The target is an acyltransferase from the Vibrio harveyi group, an enzyme that moves acyl groups from one molecule to another; the chain shown may be only one domain of it. The binder is a nanobody, a single antibody domain that reaches its target mainly through three loops, CDR1, CDR2 and CDR3. Both chains are numbered sequentially from their first residue.

Target sequence: MVKKINLSRFIVKLINKIILSYQNLKLTGDDPVSIYGAFDLVKGEKFSYSNGLSINHNVYINASGGVSLGENVSLSAHCQIISTGLVFKDKKLMNDHYQEEIIIGNNVQIGAGAIVLPGVKICDNVIVAAGAVVSRSIVEPGIYIGVPCRKAS

Starting nanobody: EVQLVESGGGLVQAGGSLRLSCAASGRSIVLYDMGWFRQAPGKERTFVARIRGSGGNTYYADSVKGRFTISRDNAKNTVYLQMNSLKPEDTAIYYCAAEDRLKDSPEYYYWGQGTQVTVSS

Folding the sequences together gives this model.
Amino acid sequence: MVKKINLSRFIVKLINKIILSYQNLKLTGDDPVSIYGAFDLVKGEKFSYSNGLSINHNVYINASGGVSLGENVSLSAHCQIISTGLVFKDKKLMNDHYQEEIIIGNNVQIGAGAIVLPGVKICDNVIVAAGAVVSRSIVEPGIYIGVPCRKAS
Amino acid sequence: EVQLVESGGGLVQAGGSLRLSCAASGRSIVLYDMGWFRQAPGKERTFVARIRGSGGNTYYADSVKGRFTISRDNAKNTVYLQMNSLKPEDTAIYYCAAEDRLKDSPEYYYWGQGTQVTVSS
């Protein structure tokens, strides 16, 4: 029996390979990265990562202030790593940006839709739960939840 | 926890070049600001060059600016010091150092054993 060629599935697989290859071109390091979908990277020259990085769909990384990731970091779908913002001074929104580096240690998962804000440092062995907002550095291993996030365990 | 091993030192004539390497193990250098220091005989250890973990910003001592270039290769977990236009006053033991970026301490806590550089006239 001659197998039918599923041309539409073949074309979809080819397009997906091209999309993922293009995503990998955004990265300047040599370490392999598990890329599961399209993501956005602003100022990629200021983005550093290590072995075991995974990036899921629709991750947004703004590395204008610098973003550095240790080993085995998992960036879940729709999470945001934001190292910049607009200046708010004297009750006015300014047209100036501030930048503060983000540093994430080893064995960290950033949950789906979670947000890491400028200047945050996350120590090793942390889970940031889905939808959590990390507005202050995390200095103890554990699971962090909520807005603003706090240690759950 | 990070261990640092320097290599690439040796004897070179004035005006020559050397490339020092600092191989790190135990933890990714992405999490560290890396630096080179040197110590001439009978003198204090002095700063040579620094490279930040994010953005790759570099800073140099005035005595080496324009002649030395610090760089990093995160995939190889290695930091380099390219030394050009070497002078006899560059003769020293060269040390690699790391400062943990996750800590609030500004001090370099991790040091290599050093590699000798000798520049003859």
């Amino acid at each position: 029996m001659v197998k039918k060629i599923n041309l539409s599935r073949f074309i979809v697989k080819l397009i997906n390979k091209i999309i993922l290859s293009y995503q990998n071109l955004k990265l300047t390091g040599d370490d392999p990265v598990s890329i599961y979908g399209a993501f956005d990277l602003v100022k990629g020259e200021k983005f550093s990562y290590s072995n075991g990085l995974s990036i899921n769909h629709n991750v947004y990384i703004n590395a204008s202030g610098g973003v550095s990731l240790g080993e085995n970091v998992s960036l879940s779908a729709h999470c945001q790593i934001i190292s910049t913002g607009l200046v708010f001074k004297d009750k006015k929104l300014m047209n100036d940006h501030y930048q503060e580096e983000i540093i994430i240690g080893n064995n960290v998962q950033i949950g789906a839709g979670a947000i890491v804000l400028p200047g945050v440092k996350i120590c090793d062995n942390v889970i940031v739960a889905a939808g959590a907002v990390v507005s202050r550095s995390i200095v103890e291993p554990g699971i962090y939840i909520g807005v603003p996030c706090r240690k759950a365990s | 926890e990070v261990q640092l091993v320097e290599s690439g030192g040796g004897l070179v004539q004035a005006g020559g070049s050397l490339r020092l390497s600092c191989a790190a193990s135990g933890r990714s250098i992405v999490l560290y600001d890396m630096g080179w220091f040197r110590q001439a005989p009978g003198k204090e250890r002095t700063f040579v060059a620094r490279i930040r973990g994010s953005g790759g910003n570099t800073y140099y001592a005035d005595s080496v600016k324009g002649r030395f270039t610090i760089s990093r290769d995160n995939a190889k977990n290695t930091v380099y010091l390219q030394m050009n236009s070497l002078k006899p006053e560059d003769t020293a033991i060269y040390y690699c150092a790391a400062e943990d970026r996750l800590k609030d301490s500004p001090e370099y806590y991790y040091w290599g054993q050093g590699t000798q550089v000798t520049v003859s006239s």

The site on the target combines strand residues (V67, S68, L69, I103, I104) with surrounding loops. It offers greasy patches, small polar residues, and charges of both signs: acidic D30, E45, E71, E101 and D124, and basic K46 and K121. In the starting pose, CDR1 of the binder lies along S48, S50, S68 and G70, CDR2 reaches E101, and CDR3 covers I103 and K121.

The structures and the binding effects described here are all computed, sensible estimates from a prediction model rather than laboratory measurements.

## Mutant 1: L to P at position 102

This change in CDR3 is predicted to be strongly deleterious, so the starting design remains the baseline. In the baseline, the binder's L102 rests against the target's I103, one greasy side chain on another. With P102 the model no longer settles on a reliable placement. Proline is nonpolar too, but it stiffens the backbone, which may disturb the loop.

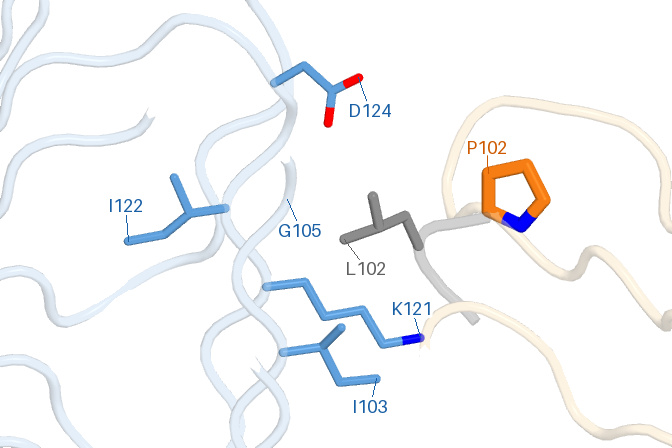
L to P at position 102, laid onto the earlier design's pose, near target residues I103, K121 and I122; the old side chain is gray, the new one orange and the target blue. Throughout, dashed lines are the polar contacts of just the one model drawn; the discussion ignores those that don't recur across predictions.

## Mutant 2: R to V at position 101

Predicted binding is far weaker, and the baseline stays put. R101, next door in CDR3, does several jobs at once: a hydrogen bond with the target's S68, a salt bridge with E101, contact with I103, and a backbone hydrogen bond to K121. V101 has no charge to pair with E101, a likely reason that the predicted pose becomes unreliable.

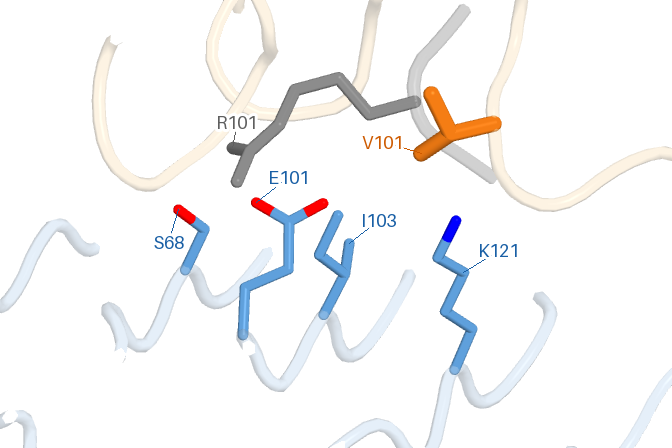
R to V at position 101, with target residues S68, E101, I103 and K121.

## Mutant 3: L to S at position 31, G to H at position 53, S to Q at position 54

Together these changes are expected to hurt binding badly, and the baseline is unchanged. L31 in CDR1 sits against the target's G70 and G105. In CDR2, G53 only grazes S48, while S54 hydrogen-bonds to E101. The triple mutant has no dependable pose. Losing the greasy L31 side chain could contribute, but the three effects cannot be separated here.

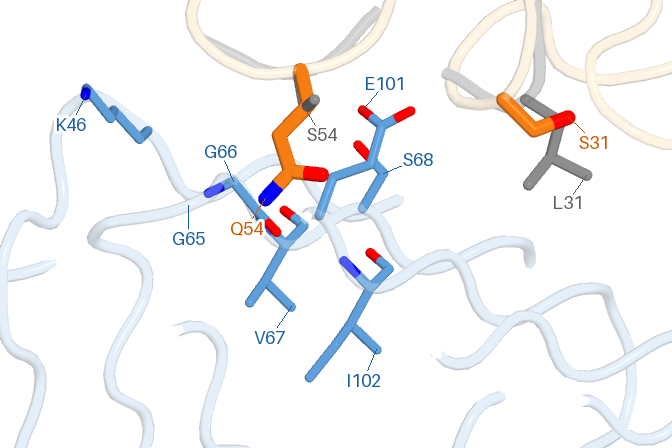
L to S at position 31 and S to Q at position 54, laid onto the earlier design's pose, near target residues K46, G66, V67, S68 and E101.

## Mutant 4: S to A at position 54

The predicted effect is positive, and this mutant becomes the new baseline. S54 in CDR2 has a hydrogen bond with the target's E101. A54 instead nestles against K46, G66 and V67, while its backbone hydrogen-bonds to S48 and E101. A small, nonpolar side chain probably suits this close contact better than a polar one.

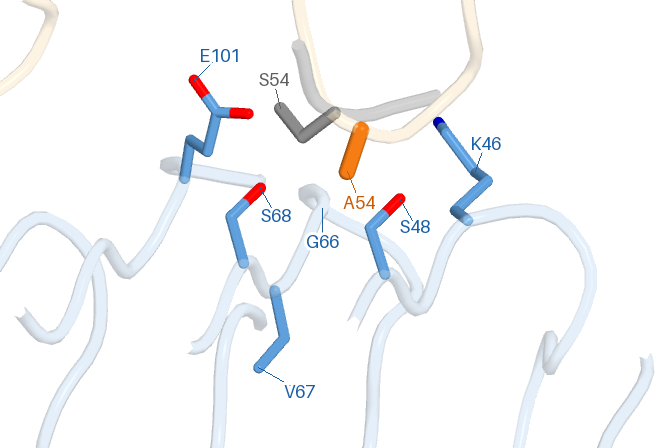
S to A at position 54, with target residues K46, S48, G66, V67 and E101.

## Mutant 5: G to A at position 55

Adding this change to A54 is predicted to be beneficial, and the baseline moves forward again. G55, also in CDR2, has only glancing contact with the target's E45 and K46. A55 rests more firmly on K46. The likely gain is modest extra contact from a single methyl group, with little bulk to accommodate.

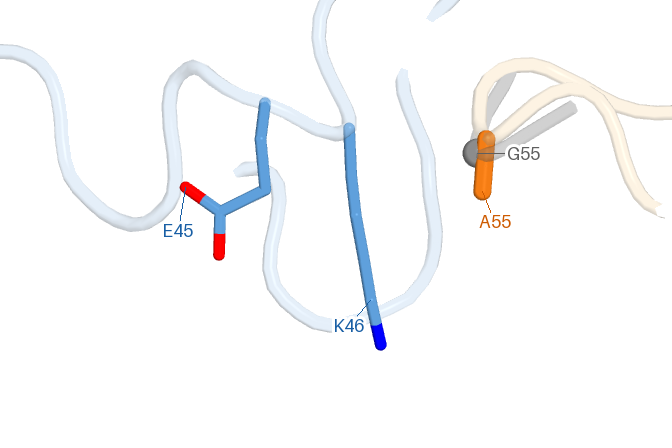
G to A at position 55, with target residues E45 and K46.

## Mutant 6: A to K at position 54

This one is predicted to destabilize the complex severely, and the baseline keeps A54. That alanine touches the target's K46 and G66, with a backbone hydrogen bond to S48. K54 leaves the model without a trustworthy pose. A long, positively charged side chain is probably a poor neighbor for K46, which carries the same charge.

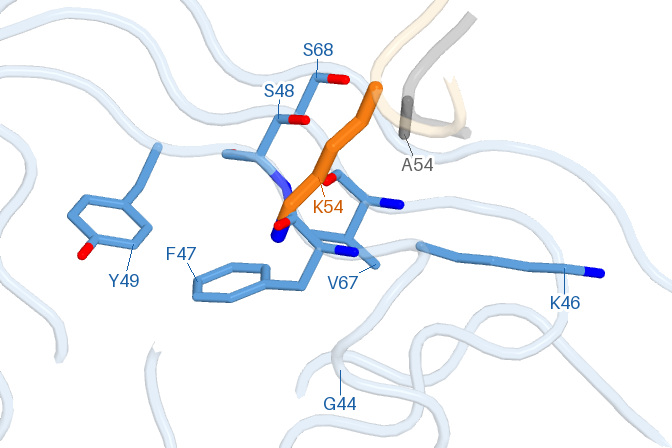
A to K at position 54, laid onto the earlier design's pose, near target residues K46, S48, Y49, V67 and S68.

## Mutant 7: Y to Q at position 109

The change is predicted to be neutral, and Y109 stays in the baseline. This residue lies late in CDR3 and makes no lasting contact with the target, either as tyrosine or as glutamine. Swapping a large aromatic side chain for a smaller polar one therefore alters little at the interface, which fits the flat result.

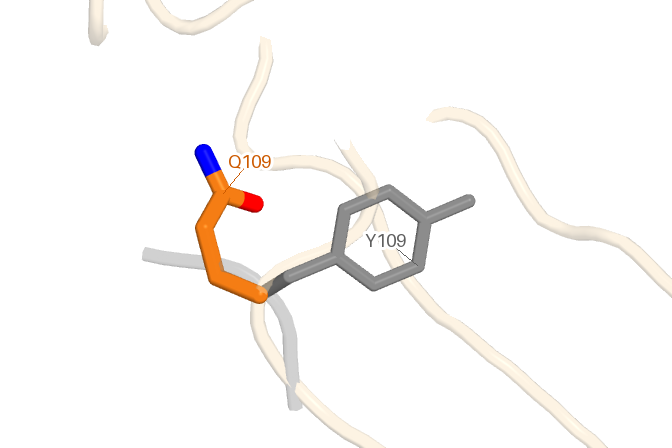
Y to Q at position 109, where no target residue is close enough to be drawn.

## Mutant 8: L to F at position 102

Predicted binding is weaker, though the drop is less drastic than with proline here, and L102 is retained. The leucine rests on the target's I103. F102 touches I103 as well as K121, I122 and C123, so it actually gains neighbors. The contacts do not explain the loss; the larger aromatic ring may simply fit less comfortably.

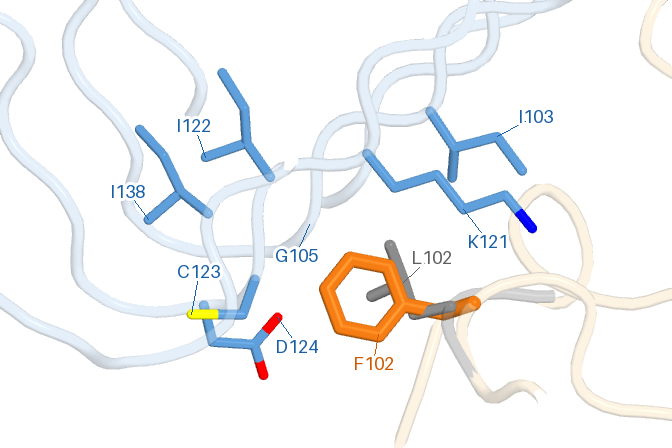
L to F at position 102, with target residues I103, K121, I122 and C123.

## Mutant 9: V to T at position 30, A to S at position 54, A to N at position 55

This combination is expected to hurt a great deal, leaving the baseline as it was. V30 in CDR1 sits on the target's S48 and S68, A54 on K46 and G66, and A55 on K46. All three changes replace nonpolar side chains with polar ones, and the pose becomes uncertain. Lost greasy contact is a plausible cause, but no single change can be blamed.

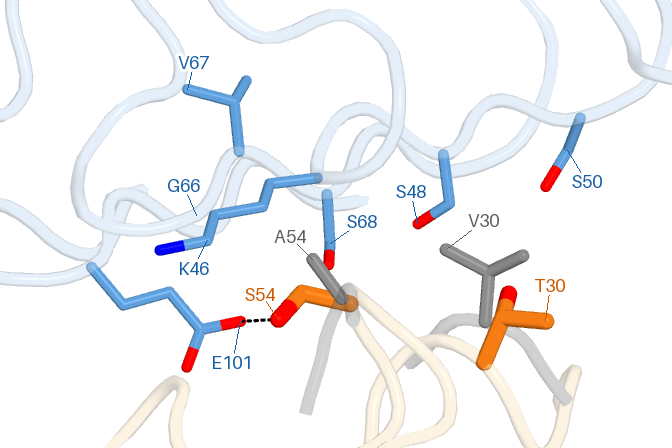
V to T at position 30 and A to S at position 54, with target residues K46, S48, G66, V67 and S68.

## Mutant 10: V to L at position 30

Even this conservative-looking change is predicted to be highly deleterious, and V30 remains. The valine lies against the target's S48 and S68; with L30, the model finds no placement it can stand behind. Leucine is just as greasy but slightly larger, so the space here is probably tight.

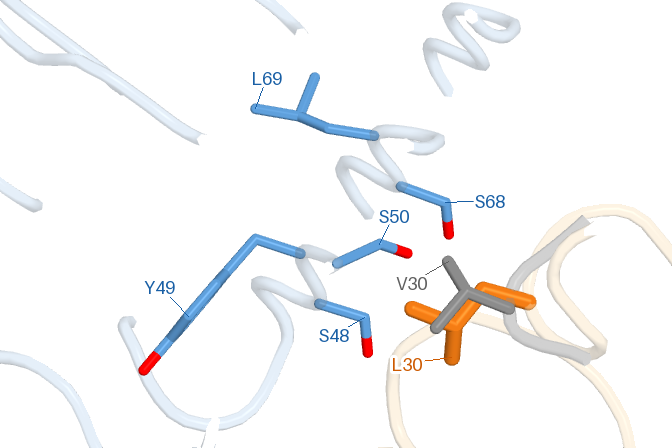
V to L at position 30, with target residues S48, Y49, S50, S68 and L69.

## Mutant 11: V to W at position 30

The predicted effect is again strongly negative, and the baseline does not move. The starting contacts are the same, V30 against the target's S48 and S68, and W30 likewise yields no reliable pose. Tryptophan is far bulkier than valine, which agrees with the idea that this spot has little room to spare.

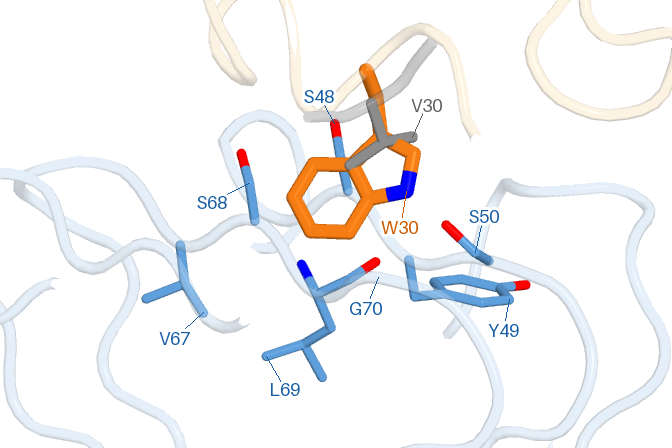
V to W at position 30, laid onto the earlier design's pose, near target residues S48, S50, V67, S68 and G70.

## Mutant 12: A to H at position 55

This change is predicted to weaken binding, so A55 is kept. Both the alanine and the histidine rest on the target's K46. Elsewhere, the binder's D73 no longer sits near the target's D30, a pairing of like charges whose loss ought to be welcome. The listed contacts therefore do not account for the setback, though histidine's extra bulk may be a burden.

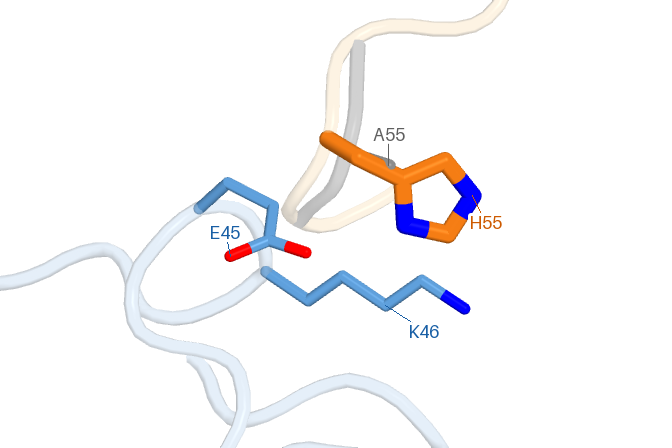
A to H at position 55, with target residues E45 and K46.

## Mutant 13: S to T at position 28, E to N at position 99, R to K at position 101

Together these changes are predicted to stabilize the complex, and all three enter the baseline. T28 in CDR1 keeps the hydrogen bond with the target's S50 and adds contact with S50, G70 and E71. Position 99 in CDR3 has no lasting contact before or after. K101 preserves every contact of R101, including the salt bridge with E101, as its shared positive charge allows. K103 also gains a backbone hydrogen bond to K121. Which change brings the benefit remains open.

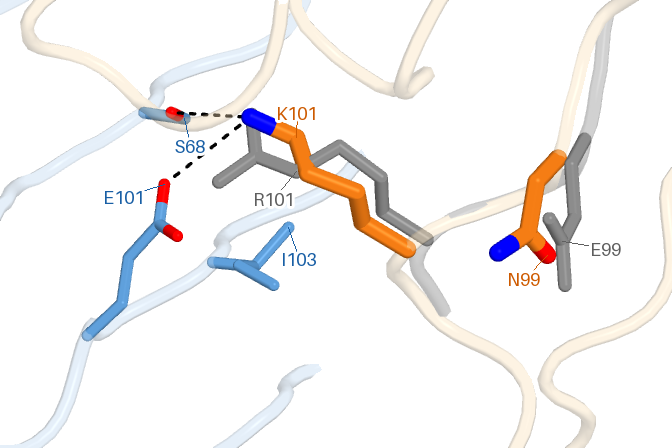
R to K at position 101 and E to N at position 99, with target residues S68, E101 and I103.

## Mutant 14: L to Y at position 31, K to W at position 101, L to Q at position 102

Predicted binding is much weaker, and the baseline survives intact. L31 touches the target's G70 and G105, K101 bonds with S68 and E101, and L102 covers I103. The triple mutant has no settled pose. W101 cannot supply the positive charge that faces E101, a likely handicap, but the share of each change is unknown.

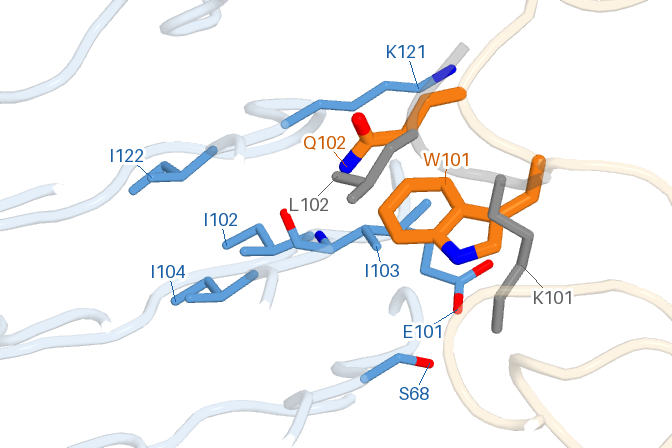
K to W at position 101 and L to Q at position 102, laid onto the earlier design's pose, near target residues S68, E101, I103 and K121.

## Mutant 15: Y to Q at position 109

Retried on the updated baseline, this change is once more expected to make no real difference, and Y109 stays. Neither side chain has a lasting contact with the target. The position appears to lie outside the working interface, so its chemistry matters little to the prediction.

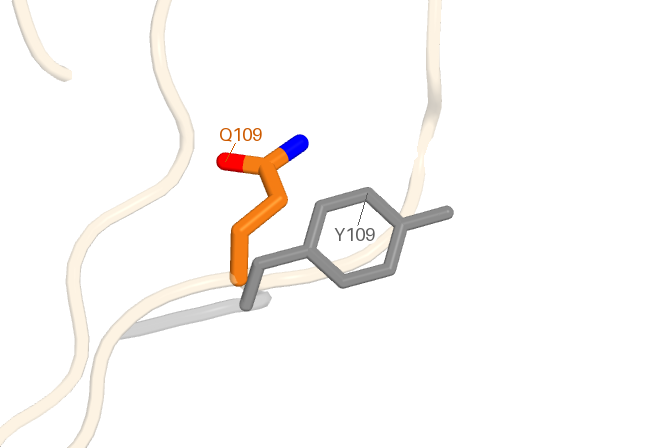
Y to Q at position 109 in the updated design, where no target residue is close enough to be drawn.

## Mutant 16: A to Q at position 54

The change is predicted to be deleterious, and A54 holds its place. A54 lies against the target's K46, G66 and V67, with backbone hydrogen bonds to S48 and E101. Q54 merely brushes E45 and S48, and neighboring A55 loses K46. L102 picks up C123, evidently too little to compensate. The longer, polar side chain probably does not fit where alanine does.

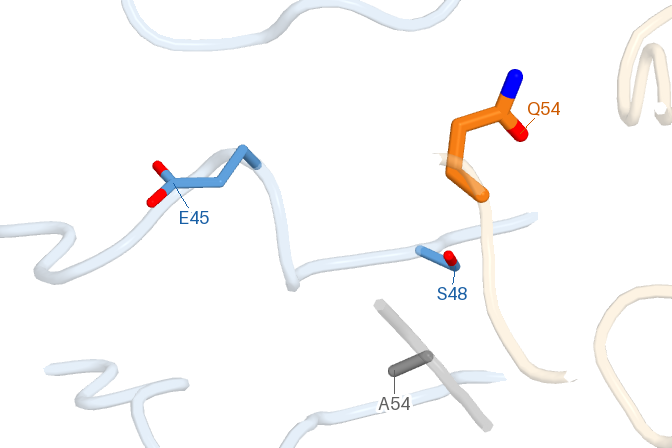
A to Q at position 54, with the old binder laid onto the new pose, near target residues E45 and S48.

## The best design and what this target wants

The overall best is mutant 13, carrying T28, A54, A55, N99 and K101. Its predicted binding is far stronger than the starting design's, although confidence in the modelled interface is only moderate.

Final nanobody: EVQLVESGGGLVQAGGSLRLSCAASGRTIVLYDMGWFRQAPGKERTFVARIRGAAGNTYYADSVKGRFTISRDNAKNTVYLQMNSLKPEDTAIYYCAANDKLKDSPEYYYWGQGTQVTVSS

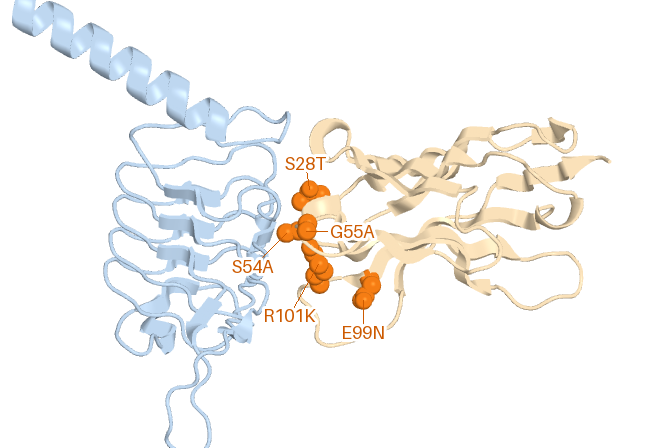
The whole final complex, with the target pale blue, the binder pale orange, and the side chains that differ from the start shown as orange spheres.

The predictions favor small, nonpolar side chains in CDR2. Alanine at position 54 fits against K46, G66 and V67, where serine is weaker, glutamine does worse and lysine fails badly. Alanine at 55 is favored over both glycine and histidine.

In CDR1, position 30 favors valine: leucine and tryptophan are both heavily penalized, while threonine fails only in company. Leucine at 31 looks worth keeping, though serine and tyrosine were never tried there alone. Threonine at 28 is promising on the same terms, since it arrived with two other changes.

In CDR3, position 101 wants a positive charge facing E101. Arginine and lysine both keep that contact, valine loses heavily, and tryptophan fails as part of a group. Position 102 favors leucine on I103 over proline or phenylalanine. Position 109 tolerates either residue tried.

Two features remain untested: the salt bridge between the binder's R27 and the target's D124, which seems sensible to preserve, and the binder's D73 near the target's D30, a like-charge pairing that could be worth relieving.